# An antibody Fv against a DUF7674 domain-containing protein

The target was a DUF7674 domain-containing protein from Pseudomonadota: MMGREELLGALVAASGGVQAAYEEILDAWGSEEPPVTTLLAALGYRIAEDFDSTDVDANRRLFSLIEQAMESGDNGLRTVVATGLIEALAVRAVQTEGLWKRMAPLLGPRSLYHAEAWLSE

The starting binder was an antibody Fv: VH: QVQLVQSGAEVKKPGSSVKVSCKASGYTSKRYWISWVRQAPGQGLEYLGIIDPHNGLTNYNEKFKGRVTITADKSTSTAYMELSSLRSEDTAVYYCARGYGTRLGTLYPMGVWGQGTMVTVSS VL: DVVMTQSPLSLPVTLGQPASISCRSSQSLRLNNGTTGLYWFQQRPGQSPRRLIYEASKRSSGVPDRFSGSGSGTDFTLKISRVEAEDVGVYYCMQNRDFSFTFGQGTKLEIK

Structure prediction before any mutation:
């Protein structure tokens, strides 16, 4: 799963909450195409928001897909996933007491590295 | 005050490579990204790519994909841009520029610029 | 890629008179935080570029208030209320969408 379109499709398929967030952002932008970072930020925020209410296997699949994107040879994909999706995920997770601590063990090493480095600001 | 100091001018033959350095001097506690921009004689500005030195994330202008490599050495506060398979049309001044880190995918780019490095490609 | 188009490309101005430079993008520059990914740079003769305006309308530190930026979506304007001799140079707009930065062609401002 190496391209942007393939990543988005897989994330949407893994979670009804992600599918809803995807549809909401497209609707808010109407006939305009949102930036990829905007779209991925909406998904990352929703993944964290729904973490405790989402099936464990769905969460594991979501974080596995995010880490696969971070392992991609496509530099641009890694950058938009890190700065859009992973930063939004981290922002939302720290807004709820204890959530980051519960969520961080499920992130892969590249995802976690970016999130932790960014949060230490 | 932060300054970006680039390596000196270079003269190169077609088919070779060039590696330009950009060293940050002065104190800063904020995380930053380093962009590379070039300007051929009498022409406009052209973006080459960007790096986050803290985690090695990069993005490249598609026009230069495969020929440009941007790296950084955190221990020396130095970023590098390497352009391979040089052609005469790569003759330009190469600039580095520093921006702040991202917030939800938004970067505040190119607030501080280096002095530029002239690269001349001729046979 | 987002194409940035400036007009005019050459702008002779009488000292003390206003100047206006237009920049259009092929796609909306609205970003996820409600800001606009549009920037203006000045390059004086023989110097490195200098950022003048960020987020379409905000002046960078040290930029005189005679410089102002405006616009949204795809249409943007840089204005200089009263041109001074030090304003001679080339002005570039740039977009900041998805780390795929692109510059306009530049507008060369000269004093008549």
């Amino acid at each position: 799963m190496m391209g942007r379109e393939e990543l988005l499709g897989a994330l949407v398929a893994a979670s009804g909450g992600v599918q809803a967030a995807y549809e909401e952002i497209l609707d808010a932008w109407g006939s305009e195409e949102p930036p990829v970072t905007t779209l991925l930020a909406a998904l990352g925020y929703r993944i964290a928001e729904d973490f405790d209410s989402t099936d464990v296997d769905a969460n594991r699949r979501l974080f596995s897909l995010i880490e696969q994107a971070m392992e991609s040879g496509d530099n641009g994909l890694r950058t938009v996933v890190a700065t859009g999706l992973i930063e939004a995920l981290a922002v939302r997770a720290v807004q709820t007491e204890g959530l980051w601590k519960r969520m961080a063990p499920l992130l892969g090493p590249r995802s976690l590295y970016h999130a932790e480095a960014w949060l230490s600001e | 005050q932060v300054q970006l100091v680039q390596s000196g001018a270079e003269v190169k033959k077609p088919g070779s490579s060039v590696k330009v350095s950009c060293k940050a001097s002065g104190y800063t506690s904020k995380r930053y990204w380093i962009s590379w921009v070039r300007q051929a004689p009498g022409q406009g500005l052209e973006y080459l790519g960007i790096i986050d030195p803290h985690n090695g994330l990069t993005n490249y202008n598609e026009k230069f994909k495969g020929r440009v490599t941007i790296t950084a050495d955190k221990s020396t506060s130095t970023a590098y841009m390497e352009l391979s398979s040089l052609r005469s049309e790569d003759t330009a001044v190469y600039y580095c520029a520093r921006g702040y880190g991202t917030r939800l995918g938004t970067l505040y780019p190119m607030g501080v610029w280096g002095q530029g490095t002239m690269v001349t490609v001729s046979s | 890629d987002v194409v940035m188009t400036q007009s005019p490309l050459s702008l002779p101005v009488t000292l003390g008179q206003p100047a206006s430079i237009s920049c259009r993008s092929s796609q909306s520059l609205r970003l996820n935080n409600g800001t606009t990914g549009l920037y203006w740079f000045q390059q004086r003769p023989g110097q490195s570029p200098r950022r003048l305006i960020y987020e379409a309308s905000k002046r960078s530190s040290g930029v005189p208030d005679r410089f102002s930026g405006s616009g949204s979506g795809t249409d943007f304007t840089l204005k200089i209320s009263r041109v001074e001799a030090e304003d001679v140079g080339v002005y570039y707009c740039m977009q900041n969408r998805d780390f795929s930065f692109t510059f306009g062609q530049g507008t060369k401002l000269e004093i008549k």

The site combined target helices with a loop running from E32 to P35. In the starting model, the binder's light chain (LC) met W29 and the stretch from E33 to T38, while its heavy chain (HC) reached E87 and the region from Y113 to E121. Both chains converged on T79 and T83.

Binder residues carry the prefix HC or LC, and unprefixed residues belong to the target. Numbering is sequential along each chain and follows no antibody scheme. All structures and outcomes here were computed, and none was measured. Each step was made on, and compared with, the best design so far, called the current lead.

## 1. LC F99E

LC F99E, in CDR-L3, was predicted to impair binding severely. The phenylalanine had rested against T79 and T83, whereas the variant could not be placed reliably on the target. Threonine methyl groups offer a ring a small nonpolar surface, where a carboxylate would probably shed water with little compensation.

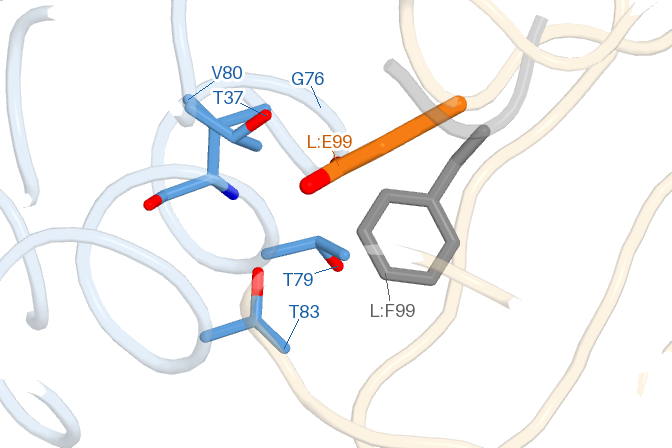
LC F99E overlaid on the earlier pose near T79, V80 and T83, with the old side chain gray, the new one orange and target residues blue. Dashes in these pictures mark polar contacts in a single prediction; the text goes by what most predictions agree on, which may be fewer bonds.

## 2. HC L104R/G105L

With HC L104R/G105L, in CDR-H3, predicted binding was reduced. HC L104 had lain against A88, but the arginine only grazed E87. The backbone hydrogen bond between HC G105 and T83 disappeared, and the incoming leucine found no lasting partner. Glycine may have allowed a loop shape that a larger residue could not, although neither replacement was tested alone.

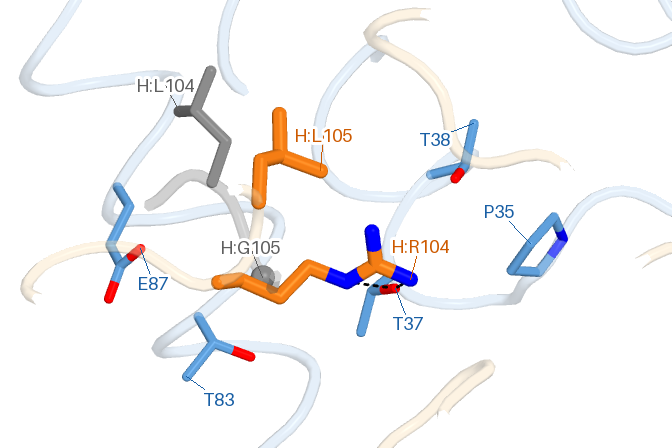
HC L104R/G105L near T37, T38, T83 and E87, with the old binder overlaid on the new pose.

## 3. HC N55P

HC N55P made the Fv far less likely to bind, by the model. This CDR-H2 asparagine had leaned on Y113 and hydrogen-bonded to H114, and without it no dependable pose emerged. Proline lacks a polar side chain and restricts the backbone, and either property could have been responsible.

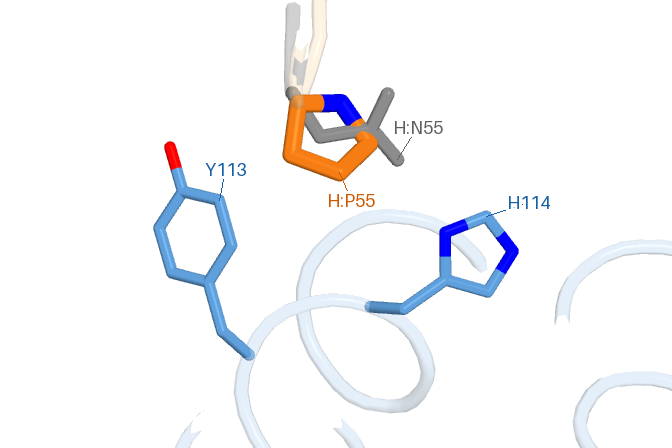
HC N55P beside Y113 and H114.

## 4. HC N55P/LC F99E

For the combination HC N55P/LC F99E, predicted affinity was again much lower. The original residues had engaged separate patches, Y113 and H114 for the asparagine and T79 and T83 for the ring. The variant's position was too uncertain to assign new contacts, and nothing suggested that either replacement compensated for the other.

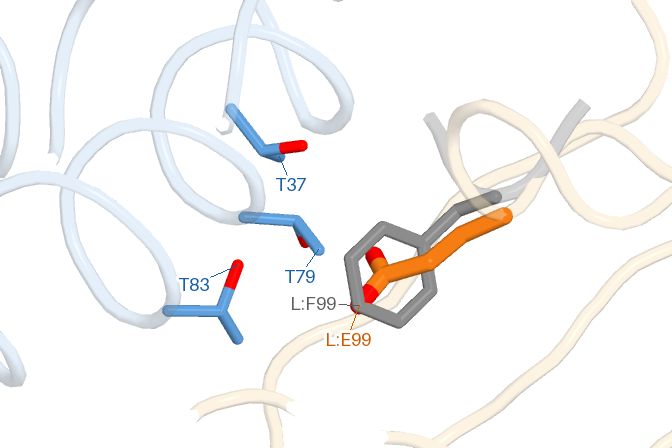
LC F99E superimposed on the earlier pose, with T37, T79 and T83.

## 5. LC N32Y/F99S

LC N32Y/F99S sharply reduced predicted binding. LC N32, in CDR-L1, had sat against T38 and hydrogen-bonded to it through its backbone, while LC F99 had covered T79 and T83. No trustworthy complex was obtained. Tyrosine may have crowded T38, or serine may have been too small to stand in for the ring.

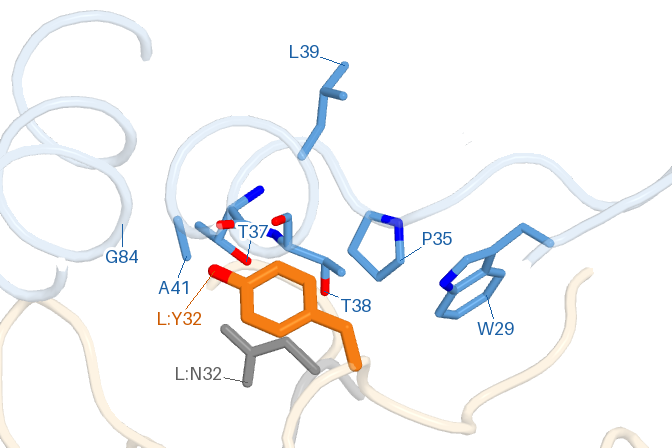
LC N32Y placed on the earlier pose among W29, P35, T37 and T38.

## 6. HC G56D/G101R

HC G56D/G101R was predicted to improve binding, and this variant displaced the starting design as the current lead. Neither glycine had made a persistent contact. HC R101, in CDR-H3, now lay along T83 and W118 and formed a salt bridge with E87, while HC D56 remained unengaged.

Arginine suits such a site because its long chain can cover nonpolar surface while its charged tip reaches an acid. It was the likelier contributor, though it was never isolated. Elsewhere, HC N55 shifted its packing from Y113 to H114, and HC G105 lost its backbone bond to T83.

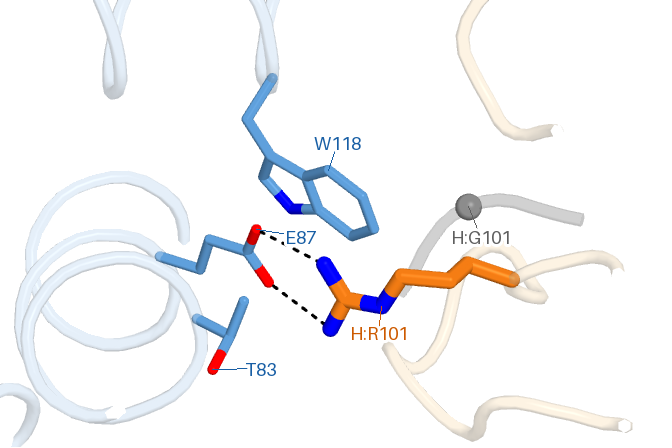
HC G101R with T83, E87 and W118.

## 7. HC R31D/LC R97Y

After HC R31D/LC R97Y, predicted affinity was lower than that of the current lead. HC R31, in CDR-H1, had contacted W118 and E121, and aspartate instead put a negative charge near E121. LC Y97 preserved the contact with P35 and the hydrogen bonds to the backbone of E33 and P34. Repulsion was therefore the more plausible cause, and a new contact between HC R103 and E121 did not make up the loss.

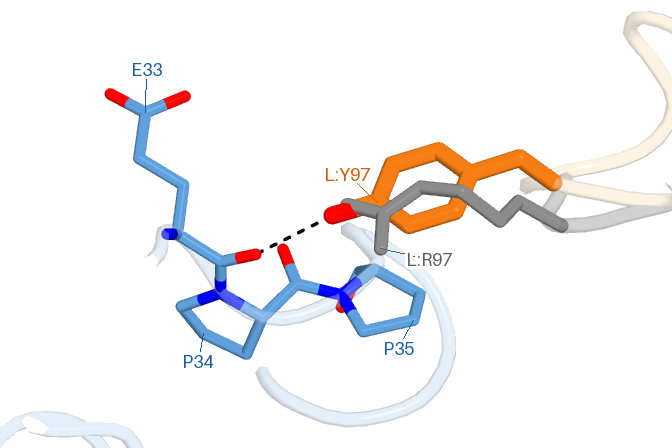
LC R97Y beside E33, P34 and P35.

## 8. HC R103F/LC S28K

The HC R103F/LC S28K variant was less likely to bind, by the model. Both original residues had been marginal to the interface. HC F103 now met V91 and L119 and made a backbone hydrogen bond to W118, and other heavy-chain contacts appeared. LC K28 formed a salt bridge with E32, but LC R30 lost its own, so that pairing was merely exchanged. The contacts did not readily explain the decline.

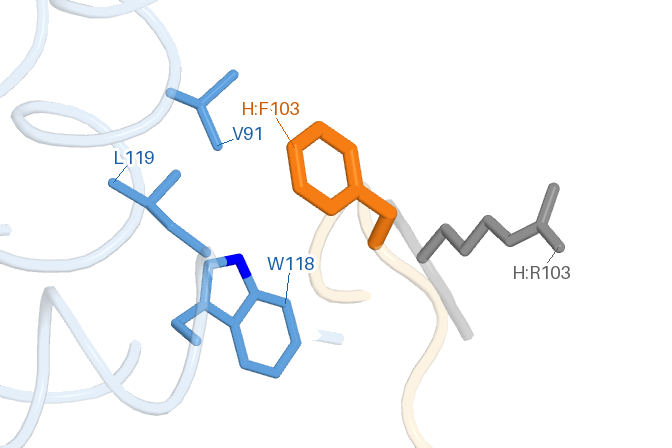
HC R103F with V91, W118 and L119.

## 9. HC L57N/R103K

HC L57N/R103K was predicted to impair binding greatly. HC L57, in CDR-H2, had fitted against T79 and A82, whereas asparagine only brushed these residues and H114. At HC position 103, lysine skimmed W118 much as arginine had. The loss of a hydrophobic side chain against the helix seemed the stronger explanation, although the pair was not separated.

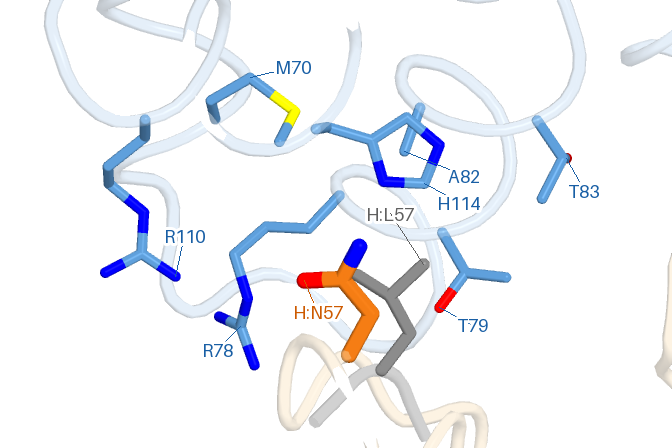
HC L57N near R78, T79, A82 and H114.

## 10. HC N59E/LC R97L

HC N59E/LC R97L lowered predicted affinity. Leucine kept the CDR-L3 contact with P35 but could not donate the hydrogen bonds that arginine had made to the backbone of E33 and P34. HC E59 stayed peripheral, near G76 and T79, and HC N55 lost its packing against H114. The missing loop bonds offered a reasonable explanation, though the added acid may also have mattered.

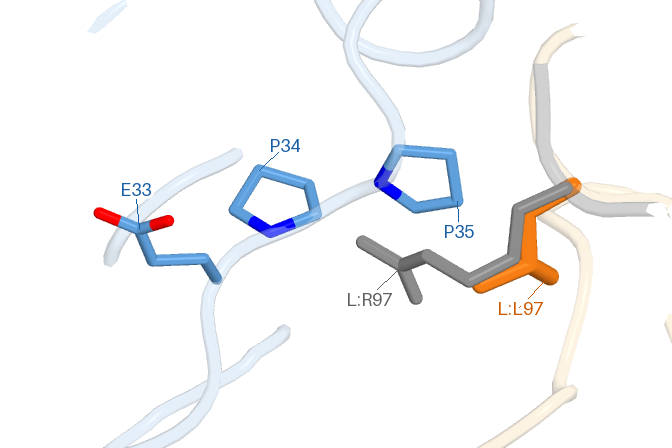
LC R97L alongside E33, P34 and P35.

## 11. HC N55E/LC F99D

With HC N55E/LC F99D, predicted binding was greatly reduced. HC E55 remained against H114, hydrogen-bonded to it and also reached Y113. LC D99, however, lost the ring's hold on T79 and T83 and gained nothing lasting in return. Together with step 1, this suggested that the threonine patch was a poor place for an acid.

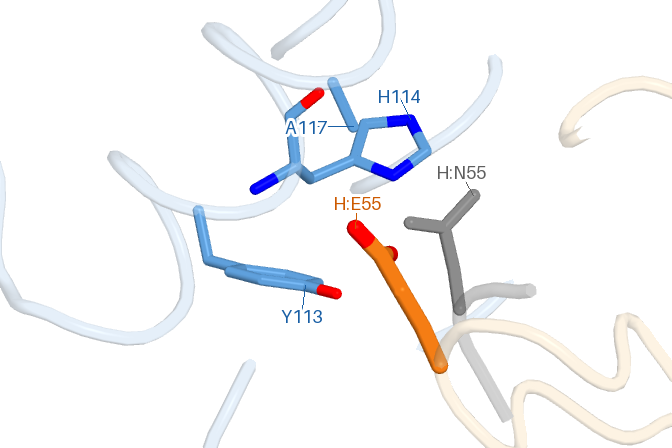
HC N55E with Y113, H114 and A117.

## 12. HC R103Y/G105R

HC R103Y/G105R left the Fv less likely to bind, by the model. Tyrosine made only the glancing contact with W118 that arginine had made. HC G105 had also skirted W118, and its replacement reached toward A41, T83, E87 and A88 without settling against them. HC K30 gained contacts with A117, S120 and E121. As in step 2, removing the glycine may have strained CDR-H3, but the contacts showed no clear cause.

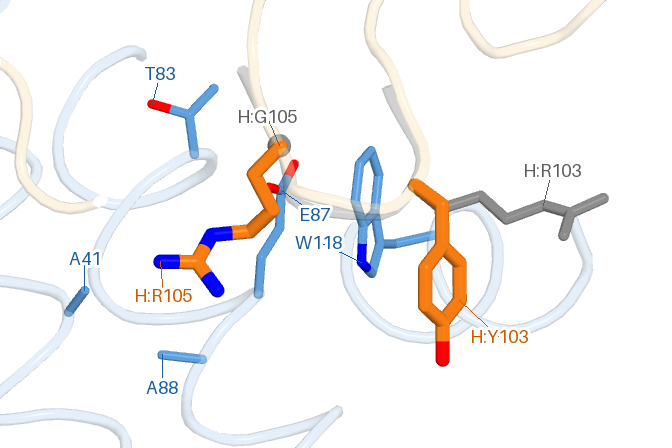
HC R103Y/G105R among A41, T83, E87, A88 and W118.

## 13. HC L57R/T58N

For HC L57R/T58N, predicted affinity was far lower. The leucine had covered T79 and A82, while HC T58 had hydrogen-bonded to N75 and, through its backbone, to T79. The model found no convincing arrangement for the variant. The result agreed with step 9 in suggesting a nonpolar preference at HC position 57, though losing the threonine could have contributed.

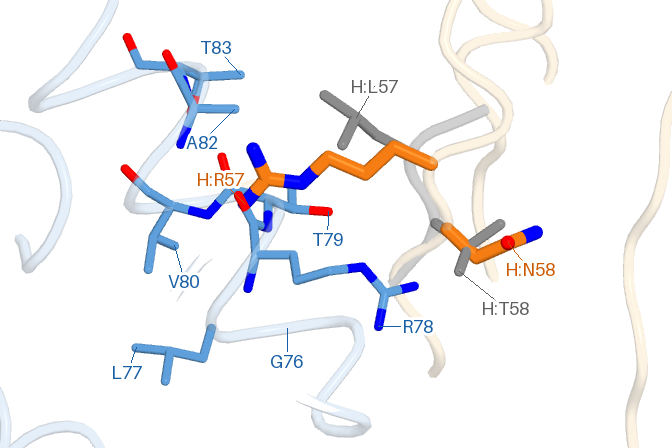
HC L57R/T58N overlaid on the earlier pose near G76, R78, T79 and A82.

## 14. LC N33P

LC N33P improved predicted binding and was carried into the current lead. Neither asparagine nor proline held a stable target contact at this CDR-L1 position. Nearby, LC L31 gained a backbone hydrogen bond to T38 as LC N32 ceased to rest against it, and farther away HC K30 bonded to S120. The benefit was presumably indirect, with proline favoring a loop shape that presented the backbone to T38.

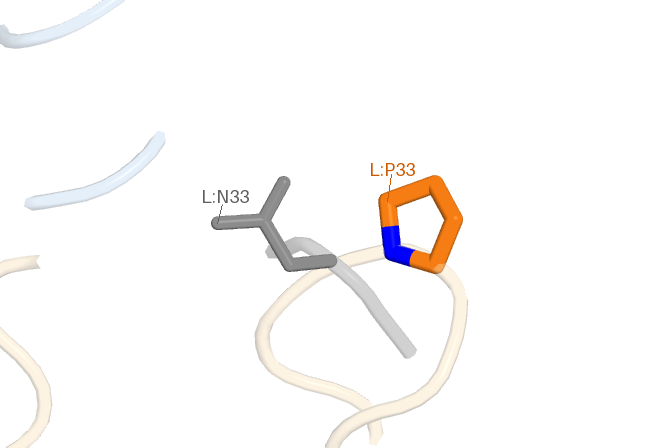
LC N33P, with no target residue near enough to be drawn.

## 15. HC D52L/L104R

HC D52L/L104R made the Fv more likely to bind, by the model, and both replacements joined the current lead. HC position 52 was only lightly in touch with H114 before and after, and HC position 104 had no consistent partner. Elsewhere, HC H54 gained contact with A117, and LC R97 gained a hydrogen bond to the P34 backbone.

Removing a charge at the edge of the interface may have helped, but the local contacts left the cause open. HC L104R had also appeared in step 2, so its effect could not be judged apart from its partner and background.

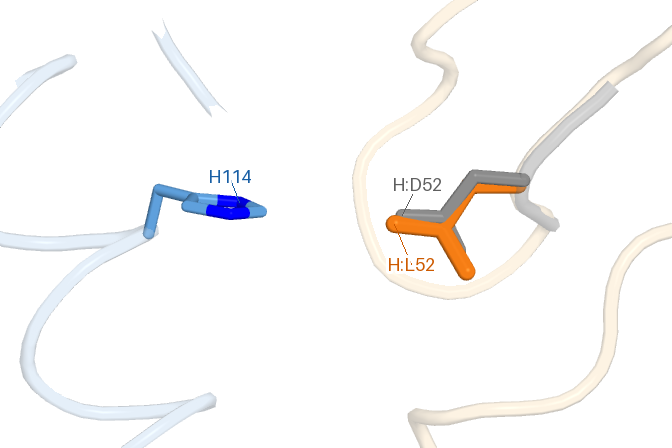
HC D52L beside H114.

## 16. LC F99H/F101Y

After LC F99H/F101Y, predicted binding was essentially unchanged, and the current lead was retained. Histidine covered T79 and T83 as phenylalanine had, and added a hydrogen bond to T83. LC position 101 stayed unengaged, while HC R103 gained a bond to the L119 backbone. Set against the acids and serine tried earlier, this suggested that a flat ring mattered at LC position 99 and that some polarity was tolerable.

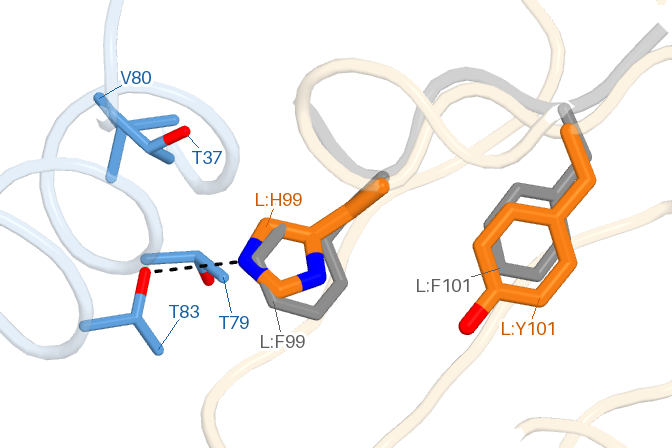
LC F99H/F101Y with T37, T79, V80 and T83.

## 17. LC D98W

LC D98W was predicted to impair binding and was not kept. The CDR-L3 aspartate had nestled against P35 and V36, hydrogen-bonding to the backbone of V36 and T37 and to the T37 side chain. Tryptophan spread over P35, V36, T37 and V80 but made none of those bonds, and LC R97 lost a bond to P34. Broader coverage apparently could not replace a small, well-placed hydrogen-bond acceptor.

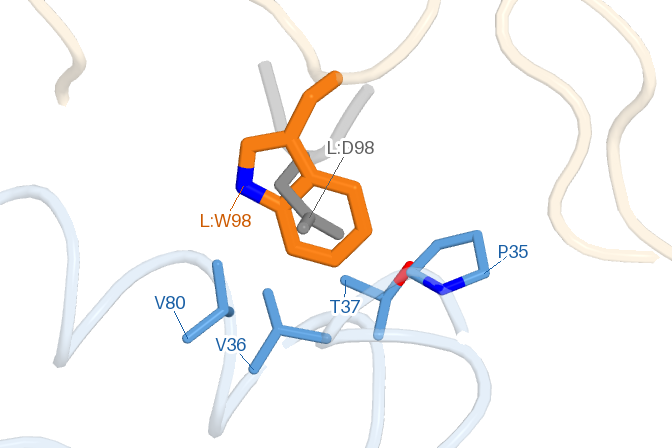
LC D98W against P35, V36, T37 and V80.

## The resulting design

The best design came from step 15 and carried HC D52L/G56D/G101R/L104R with LC N33P. Its predicted binding was greatly improved over the start, and its interface was modelled with confidence.

Its sequence was: VH: QVQLVQSGAEVKKPGSSVKVSCKASGYTSKRYWISWVRQAPGQGLEYLGIILPHNDLTNYNEKFKGRVTITADKSTSTAYMELSSLRSEDTAVYYCARGYRTRRGTLYPMGVWGQGTMVTVSS VL: DVVMTQSPLSLPVTLGQPASISCRSSQSLRLNPGTTGLYWFQQRPGQSPRRLIYEASKRSSGVPDRFSGSGSGTDFTLKISRVEAEDVGVYYCMQNRDFSFTFGQGTKLEIK

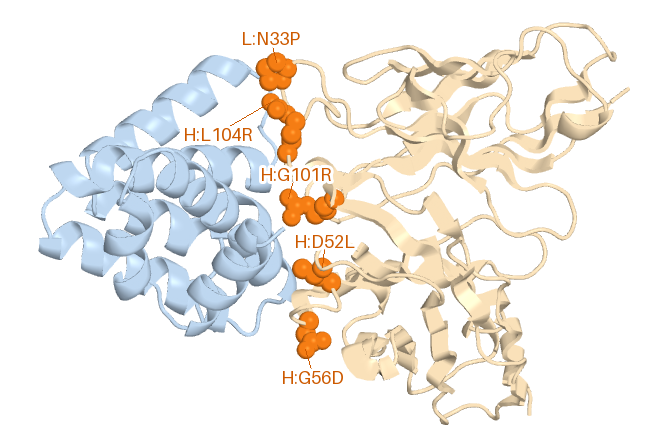
The whole final complex, with the target pale blue, the binder pale orange and side chains that differ from the start shown as orange spheres.

## What the target wanted from a binder

At the center, the predictions favored aromatic and nonpolar cover for T79, A82 and T83. This came from a ring at LC position 99, leucine at HC position 57 and HC W33, which was never varied. Beside them, arginine at HC position 101 appeared well suited to span T83 and W118 while pairing with E87.

On the flanks, the predictions favored polar complementarity. The stretch from E33 to T37 was best served by a hydrogen-bond donor at LC position 97 and a compact acceptor at LC position 98. The target's acids E32 and E121 were met by LC R30 and HC R31, and HC N55 supplied a hydrogen-bonding partner for H114. Proline helped at LC position 33, just outside the contact surface.

The predictions argued against an acid at LC position 99, proline at HC position 55 and tryptophan at LC position 98. Less certainly, because the replacements came in pairs, they also disfavored an acid facing E121, polar residues at HC position 57 and large side chains in place of HC G105. Added contacts alone were an unreliable guide to higher predicted affinity.